# Fitting a nanobody to the helical face of SIRV coat protein

How can one binder suit a surface that mixes positive charge with greasy side chains? On this helical face of the SIRV coat protein, lysine and arginine lie near methionine, leucine and aromatic rings. Covering nonpolar groups is generally favorable, but taking water away from a charge is costly unless a polar partner replaces it.

Target sequence: MQTNVPKFTAVAEQVSAVLSQYGITGPNRAIYQGFGLKVARALNRLGGGPALVNMINGLKAYYISAFNANPTVLDAVTDIITGSPTGYVSGGSGHHHHHH

Starting nanobody (VHH): QVQLQESGGGLVQAGGSLTLSCAVSGLTEGDGEIGWFRQAPGKEREFVAAIFVFIDFTYYTDSVKGRFTISRDNAKNTVFLQMNSLKPEDTAVYYCAAEDLLSTDDDDEDDDFAYWGQGTQVTVSS

This is the structural model for those sequences.
């Protein structure tokens, strides 16, 4: 199913599903939708590799600092957009993936 | 509310350099992503470079890596595109574009930023 990130028309739906799973409601949803759009656009332009990873990590750090975003939700949004097959946080700031 | 004004375009010989400027106003809450796009006659608009301002992260399309540099004036809301080693294939109208970090952008297009400047012509002669 997740072979490539779909065109941006599907990004909002994918992110919305993650937000519902984590109980994110109201104005806070815009934080994660904006983040998801930026990740999807960067994936489209960079394709992958270290440049994309560095950009996403920087963007996560900024969203946490500026908007008090939940790192676990940012990780989940990143994973659904990039097609990561695992919930492991590789290189996160000590953040461990929790089993649900 | 966000407004963008490009300047600095012109005619330059191949191998030359040119600096484009983008004055940005109205970008409030959380600095956004600011980027440059270009469109040559008869071609689709293509991404050139972008900067996520607060994290000072820049990225480029492959064809301009090593030749173009996007940067920002720390004290001003101005973004620059320094273009070195220009080639005739860099000839295009260059557009500055911006997107808020909190934007949920309702566009269906993959590369549409929410806000666009009017464009500035760059012509590289051999």
């Amino acid at each position: 199913m997740q072979t490539n990130v779909p065109k941006f028309t599907a990004v909002a739906e994918q992110v919305s599903a993650v937000l519902s799973q984590y109980g994110i409601t109201g104005p806070n949803r815009a934080i994660y939708q904006g983040f998801g759009l930026k990740v999807a656009r960067a994936l489209n332009r960079l394709g992958g590799g270290p440049a994309l990873v560095n950009m996403i990590n920087g963007l996560k750090a900024y969203y946490i600092s500026a908007f008090n975003a939940n790192p676990t939700v940012l990780d989940a949004v990143t994973d659904i957009i990039t097609g990561s097959p695992t919930g492991y946080v590789s290189g996160g700031s000590g953040h461990h993936h929790h089993h649900h | 509310q966000v407004q963008l004004q490009e300047s600095g375009g012109g005619l330059v010989q191949a191998g030359g350099s040119l600096t484009l400027s983008c004055a940005v106003s109205g970008l409030t809450e959380g600095d956004g992503e600011i980027g440059w796009f270009r469109q040559a006659p008869g071609k689709e608009r293509e991404f050139v470079a972008a900067i996520f301002v607060f994290i000072d992260f820049t990225y480029y399309t492959d064809s301009v890596k090593g030749r173009f540099t996007i940067s920002r004036d720390n004290a001003k809301n101005t973004v620059f595109l320094q273009m070195n080693s220009l080639k005739p294939e860099d000839t295009a109208v260059y557009y500055c574009a911006a997107e808020d970090l909190l934007s949920t952008d309702d566009d269906d297009e993959d590369d549409d930023f929410a806000y666009w400047g009017q464009g500035t012509q760059v012509t590289v002669s051999s």

The structures and binding effects here are a prediction model's estimates, presumably sensible but not measured. Numbering is sequential along each chain, with no antibody scheme. Substitutions are always in the binder, and each mutant is made from and compared with the incumbent, the best design so far.

## CDR2 and CDR3 against the helices

Problem: Binder F57 in CDR2 rests against target N54 and M55. What does F57Y do?

Solution: Predicted binding is weaker, and the starting design stays. The mutant cannot be placed reliably, so the cause is uncertain. In this setting, the added hydroxyl may lack a partner.

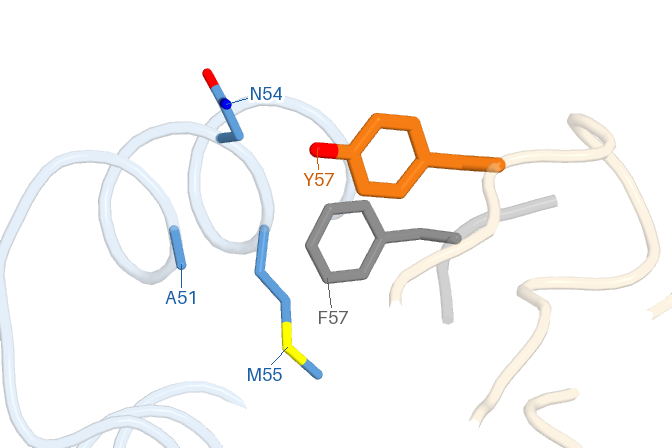
F57Y near target A51, N54 and M55, with the old side chain gray, the new one orange and target residues blue. Here and below, any dashes link polar atoms that lie close in one sampled model; the text goes by what most predictions agree on, which may be fewer bonds.

Problem: Binder Y59 in CDR2 hydrogen-bonds to target R45 and touches target L46, while L102 in CDR3 lies against target I31 and F67. How does Y59F+L102E fare?

Solution: It ranks worse and is dropped, with no dependable pose. Losing the hydroxyl or putting a charge against nonpolar residues could each be responsible.

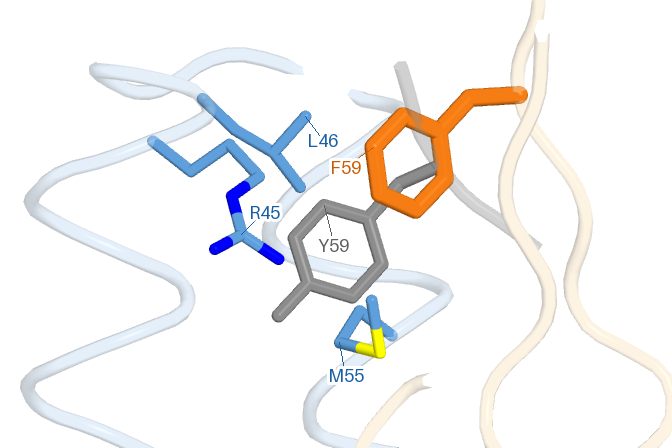
Y59F near target R45, L46 and M55.

Problem: Binder D105 in CDR3 grazes target L37. What follows from D105E?

Solution: Computed binding is about level, so the incumbent stays. E105 grazes the same residue, and binder L101 gains a backbone hydrogen bond to target K38. The acid's length seems to matter little here.

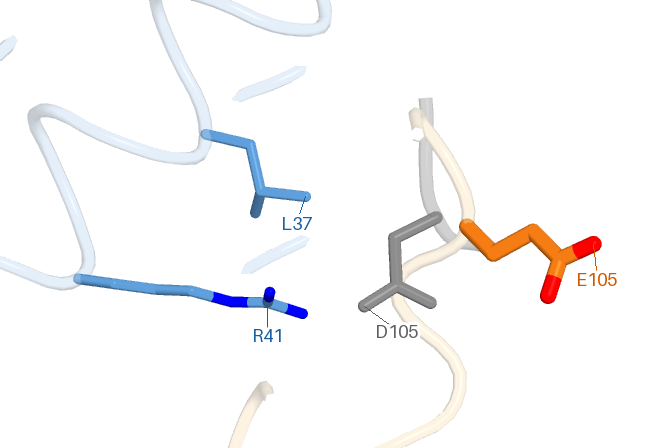
D105E near target L37 and R41.

## Around target R45 and along CDR3

Problem: Binder E33 in CDR1 forms a salt bridge with target R45, and D110 in CDR3 has no lasting contact. What happens with E33D+D110E?

Solution: Computed binding goes down, and the pair is discarded. No clear pose emerges. Both charges are preserved, so the shorter reach at position 33 is a possible cause, though it is not isolated.

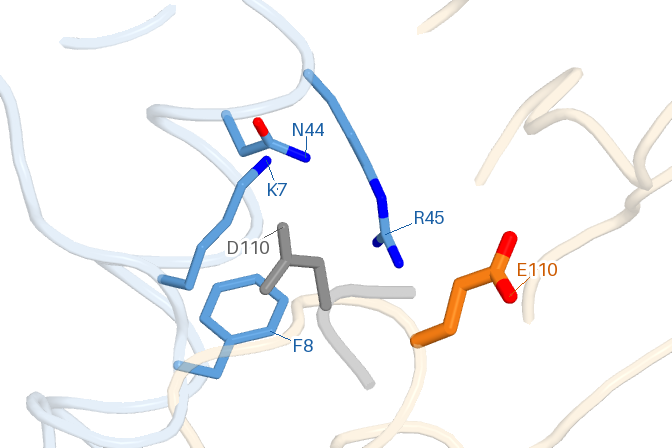
D110E, laid onto the earlier pose, with target K7, F8, N44 and R45.

Problem: Binder S103 in CDR3 only brushes target G34 and L37. How does S103Y compare?

Solution: It ranks about the same and is not kept. Y103 lies against target A30 and Q33, its backbone hydrogen-bonding to that of A30, and binder D31 gains a hydrogen bond to target Y62. The contacts do not explain why no gain follows.

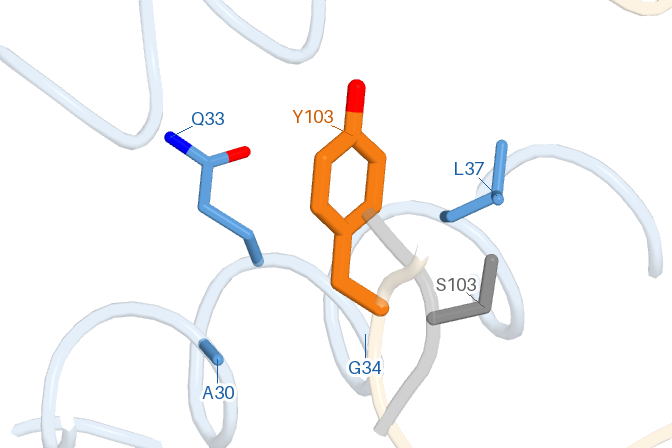
S103Y near target A30, Q33, G34 and L37.

Problem: Binder Y59 hydrogen-bonds to target R45, which D111 in CDR3 just reaches. What is the effect of Y59I+D111L?

Solution: Predicted binding weakens, leaving the start in place. The mutant's position is uncertain. Removing a hydroxyl and an acid may leave target R45 short of polar partners.

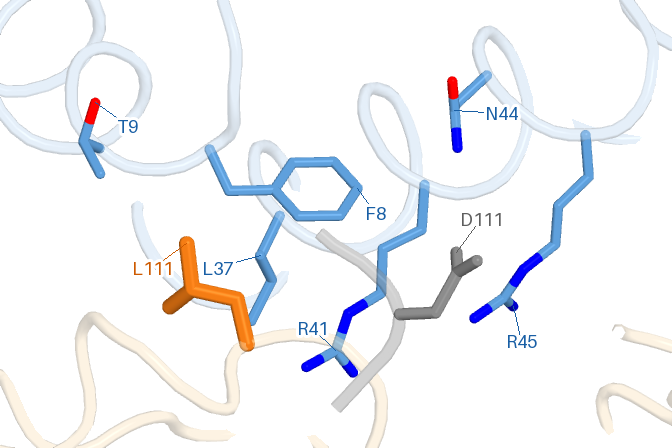
D111L, laid onto the earlier pose, with target residues including L37, R41 and R45.

Problem: Binder E33 and Y59 both engage target R45, I55 in CDR2 covers target G58 and Y62, and D108 in CDR3 has no steady partner. Where does E33T+I55F+Y59M+D108P rank?

Solution: It ranks worse and is set aside, without a trustworthy pose. Lost polar contacts, added bulk or proline's constraint on the loop could all contribute.

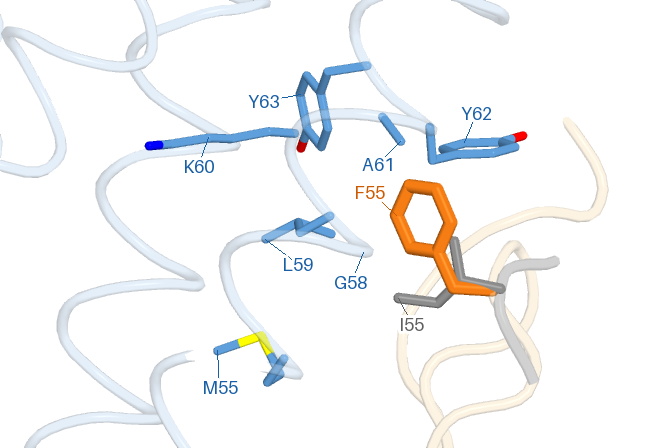
I55F, laid onto the earlier pose, with target residues including G58, A61 and Y62.

## The loops around target L59 and Y62

Problem: Binder D31 in CDR1 lightly touches target Y62. What does D31N do?

Solution: Computed binding goes up, making this the incumbent. N31 has no stable contact itself, but the pose shifts. Binder E29 gains a backbone hydrogen bond to target Y62 and contact with target A66, while binder D106 meets target F8. The benefit seems indirect, perhaps because removing a charge lets the loop settle differently.

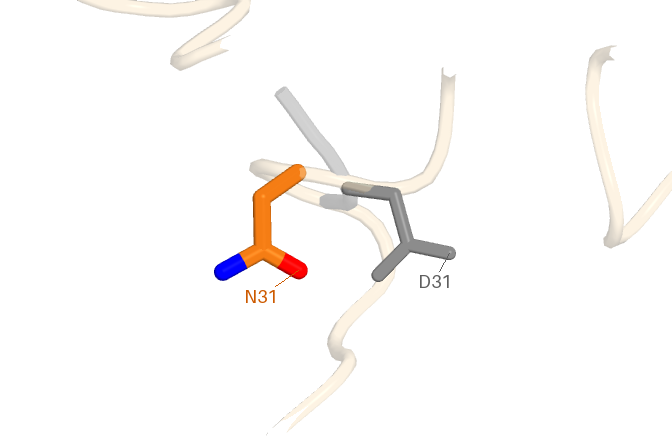
D31N, with no target residue close enough to draw.

Problem: Binder L101 in CDR3 nestles among target K38, Y62, Y63 and F67, with a backbone hydrogen bond to Y63. How does L101Y fare?

Solution: Predicted binding is far weaker, so leucine stays. No reliable pose is found. The larger, more rigid tyrosine probably does not fit this enclosed spot.

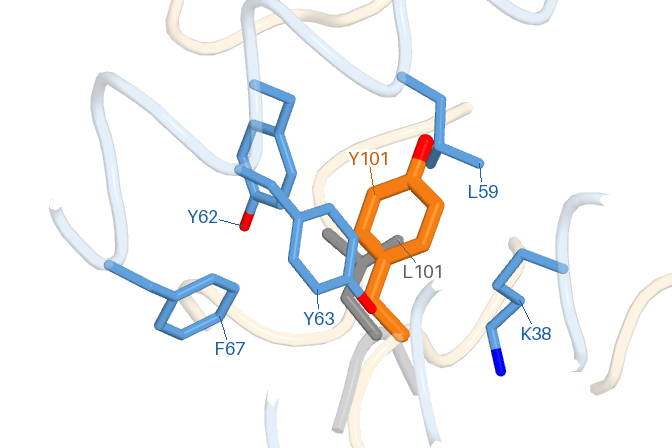
L101Y near target K38, L59, Y62, Y63 and F67.

Problem: In the current pose, binder E33 only skims target L59. What follows from E33A?

Solution: The mutant ranks worse and is dropped. It has no settled placement, and so faint a contact does not explain the loss. Alanine may leave too much space unfilled.

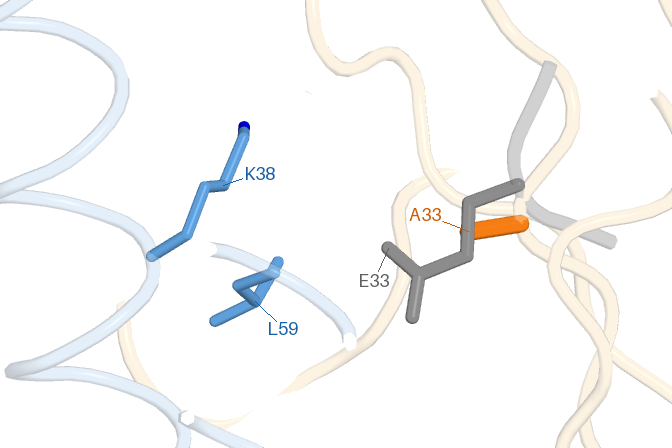
E33A near target K38 and L59.

Problem: Binder F52 in CDR2 lies across target G58, L59 and Y62, and T104 in CDR3 touches target Q33. What happens with F52W+T104H?

Solution: Computed binding goes down sharply, and neither substitution is kept. The pose is unresolved. Tryptophan may be too large to sit against the helix, although the histidine could also be at fault.

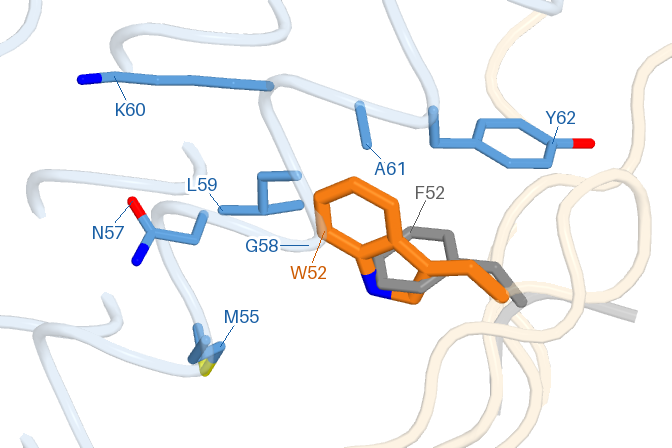
F52W, laid onto the earlier pose, with target residues including G58, L59 and Y62.

Problem: Binder F54 in CDR2 leans on target Y62. How does F54R compare?

Solution: It ranks far better and becomes the incumbent. R54 stretches along target Y62, S65 and A66 and hydrogen-bonds to S65. Arginine probably suits this spot because its long stem preserves packing while its tip reaches a polar partner. The pose shifts too: binder Y59 regains its hydrogen bond to target R45, and framework F47 meets target L46. Binder E29 lets go of target Y62 and A66, and binder F52 also leaves that tyrosine.

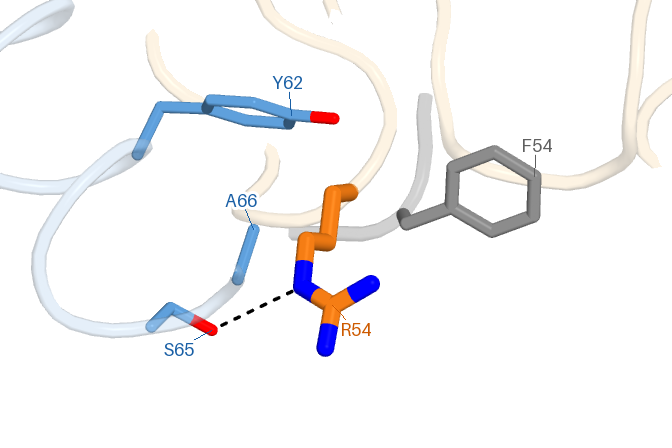
F54R near target Y62, S65 and A66.

## The basic patch and the helix carrying target M55

Problem: Binder E99 in CDR3 forms a salt bridge with target K38. What does E99D do?

Solution: Predicted binding is essentially unchanged, and the incumbent holds. D99 makes the same bridge, presumably because the flexible lysine accommodates either acid.

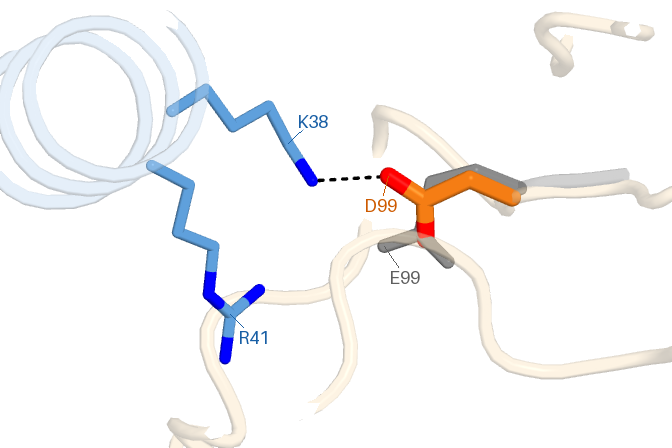
E99D near target K38 and R41.

Problem: Binder I55 touches target A61 and Y62, and binder F57 covers target N54, N57 and G58. In CDR3, E99 pairs with target K38, and D106 grazes target L37 and R41. Where does I55V+F57Y+E99D+D106Y rank?

Solution: It ranks better, and all four substitutions carry forward. V55 and D99 keep the old contacts, Y57 adds a hydrogen bond to the backbone of target N54, and Y106 settles against target L37. Binder F52 also gains target M55. The tyrosines are plausible contributors, but neither is isolated here. F57Y alone hurt the starting design, so its effect may depend on the pose and its neighbors.

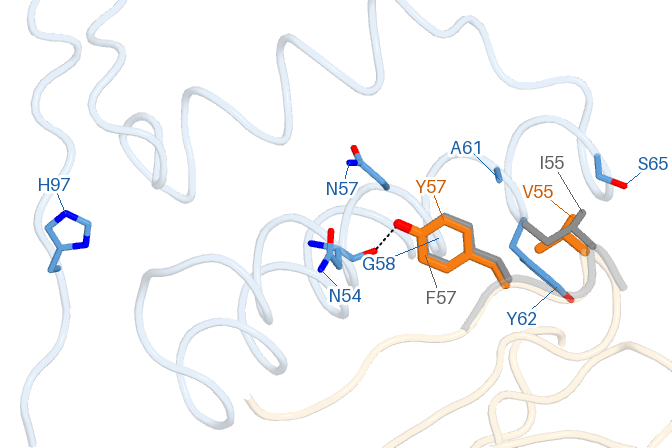
F57Y and I55V with target residues including N54, N57, G58, A61 and Y62.

Problem: Binder N31 now hydrogen-bonds to target Y62. In CDR3, E109 brushes target F8, D110 has no regular partner, and F113 rests on target R45. What is the effect of N31R+E109D+D110N+F113Y?

Solution: Predicted binding is much weaker, and the set is rejected. R31 hardly reaches target Y62, D109 and Y113 hold no steady contact, and binder Y59 loses its hydrogen bond to target R45. N110 does meet target R41, but the losses apparently outweigh that.

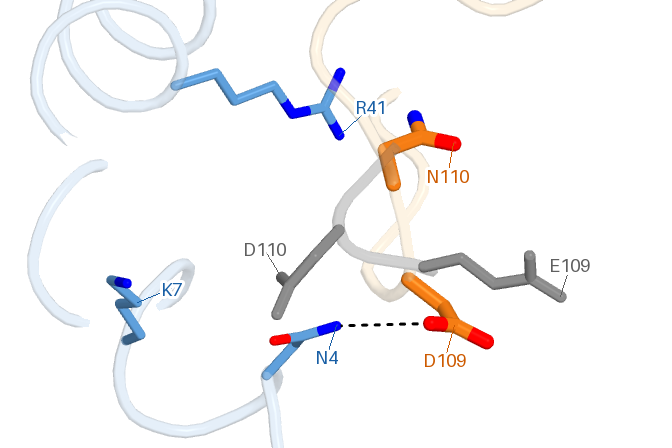
E109D and D110N near target N4, K7 and R41.

Problem: Binder E33 sits at the fringe of target R45 and M55, and A114 in CDR3 makes no lasting contact. How does E33L+A114D fare?

Solution: Computed binding goes up, giving a new incumbent. L33 presses against target M55, and D114 forms a salt bridge with target R41. Either match, nonpolar with nonpolar or acid with base, could account for the gain. As the pose shifts, binder N31 packs against target Y62, binder Y57 hydrogen-bonds to target N54, and binder S103 gains a backbone hydrogen bond to target K38. Binder F37, F47 and V55 lose their contacts with target R45, L46 and Y62, respectively.

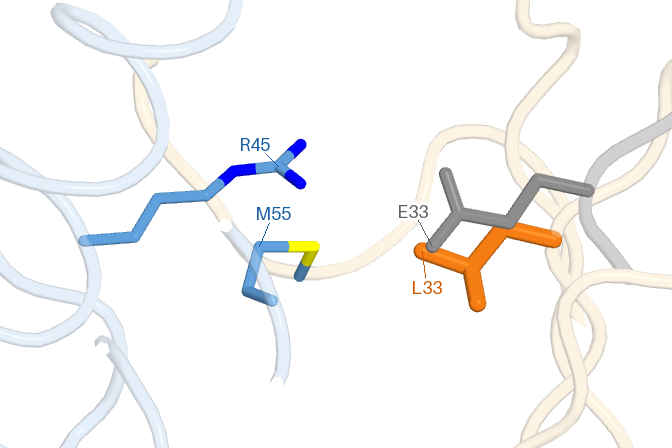
E33L near target R45 and M55.

## The CDR2 tip and the acidic stretch of CDR3

Problem: Binder Y57 hydrogen-bonds to target N54, and binder Y106 to target K38 while lying on target L37 and R41. Binder E109 skims target Q2, and binder D110 skims target R41 and N44. What happens with Y57F+Y106F+E109Y+D110G?

Solution: The mutant ranks far worse and is discarded. Both phenylalanines still pack, but the hydrogen bonds are gone. Y109 meets target K7, and G110 just reaches target R45. In the shifted pose, binder N31 loses target Y62 and binder L33 loses target M55, although other binder residues pick up both. The missing hydroxyls are a likely cause, but their effect cannot be separated from the other changes.

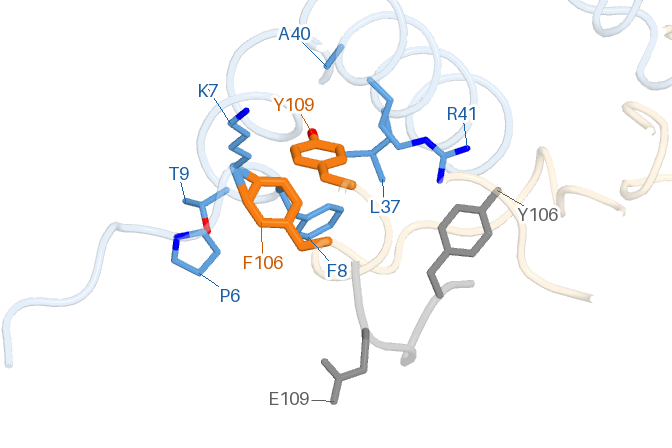
E109Y and Y106F, with the old binder laid onto the new pose, near target residues including K7, F8, L37 and R41.

Problem: Binder V55 sits against target A61. What follows from V55R?

Solution: Computed binding goes down steeply, so valine stays. R55 hydrogen-bonds to the backbone of target A61, and the pose moves. Binder D99 gains a salt bridge with target K38 and binder Y59 meets target M55, but binder N31 loses target Y62 and binder R54 loses its bond to target S65. The long, charged side chain seems to disrupt more than it adds.

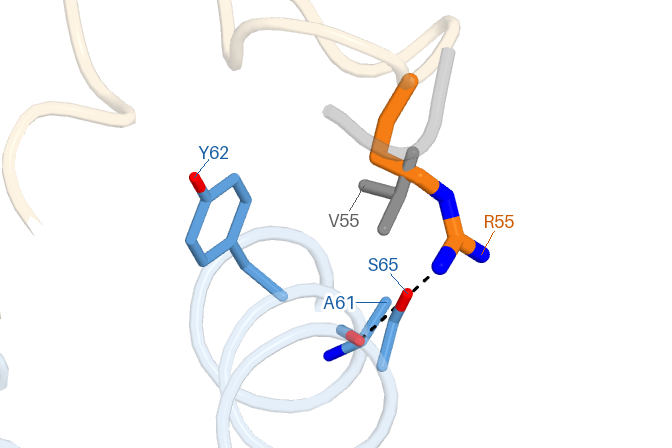
V55R near target A61, Y62 and S65.

Problem: Binder D110 makes only glancing contact with target R41 and N44. How does D110E compare?

Solution: It ranks about level, and the incumbent remains. E110 merely brushes target R45, which suggests that neither acid does much at the interface.

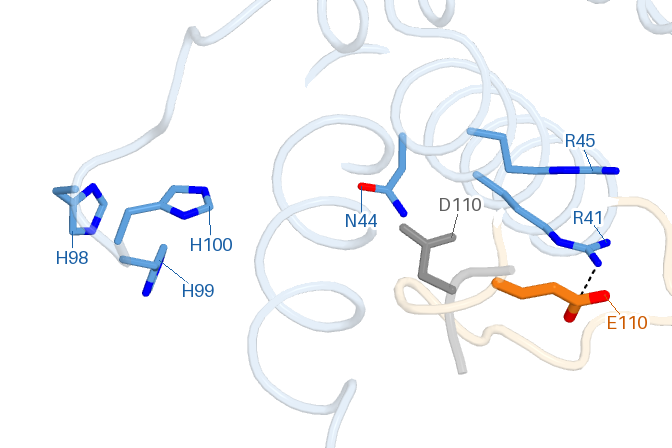
D110E with target residues including R41, N44 and R45.

## The whole interface

The best design is D31N+E33L+F54R+I55V+F57Y+E99D+D106Y+A114D. It ranks far better than the start, and its interface is predicted with confidence.

Final sequence: QVQLQESGGGLVQAGGSLTLSCAVSGLTEGNGLIGWFRQAPGKEREFVAAIFVRVDYTYYTDSVKGRFTISRDNAKNTVFLQMNSLKPEDTAVYYCAADDLLSTDYDDEDDDFDYWGQGTQVTVSS

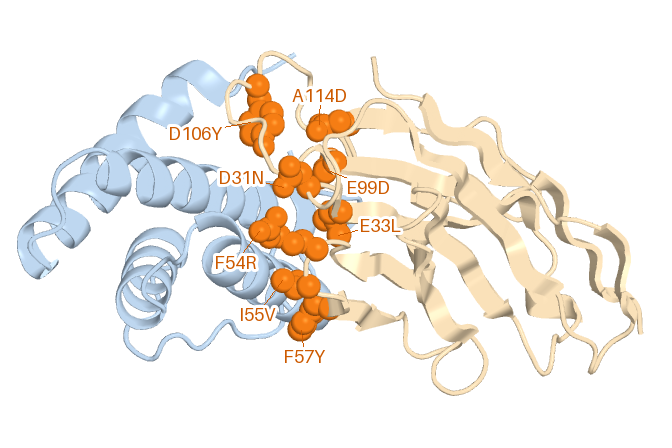
The final complex, with the target pale blue, the binder pale orange and side chains that differ from the start as orange spheres.

Along the target helix from N54 to F67, the predictions favor closely fitted nonpolar side chains bordered by hydrogen bonds. Binder L33 and F52 cover target M55, compact V55 sits on target A61, and binder L101 and L102 meet target Y62 and F67. Around them are side chains that both pack and hydrogen-bond: neutral N31 at target Y62, Y57 at target N54, and R54 at target S65. Only D31N and F54R show gains as single substitutions.

At the basic patch, the modelled interface supplies acids and other polar partners. Binder D99 pairs with target R45 and binder D114 with target R41, while binder Y106 and the CDR3 backbone hydrogen-bond to target K38.

The predictions disfavor tyrosine at binder position 101, arginine at 55 and alanine at 33. With less certainty, since the substitutions come in groups, they also argue against enlarging binder F52, charging L102, replacing Y59 or removing the hydroxyls of Y57 and Y106. Exchanging one acid for the other at binder position 99, 105 or 110 makes little computed difference.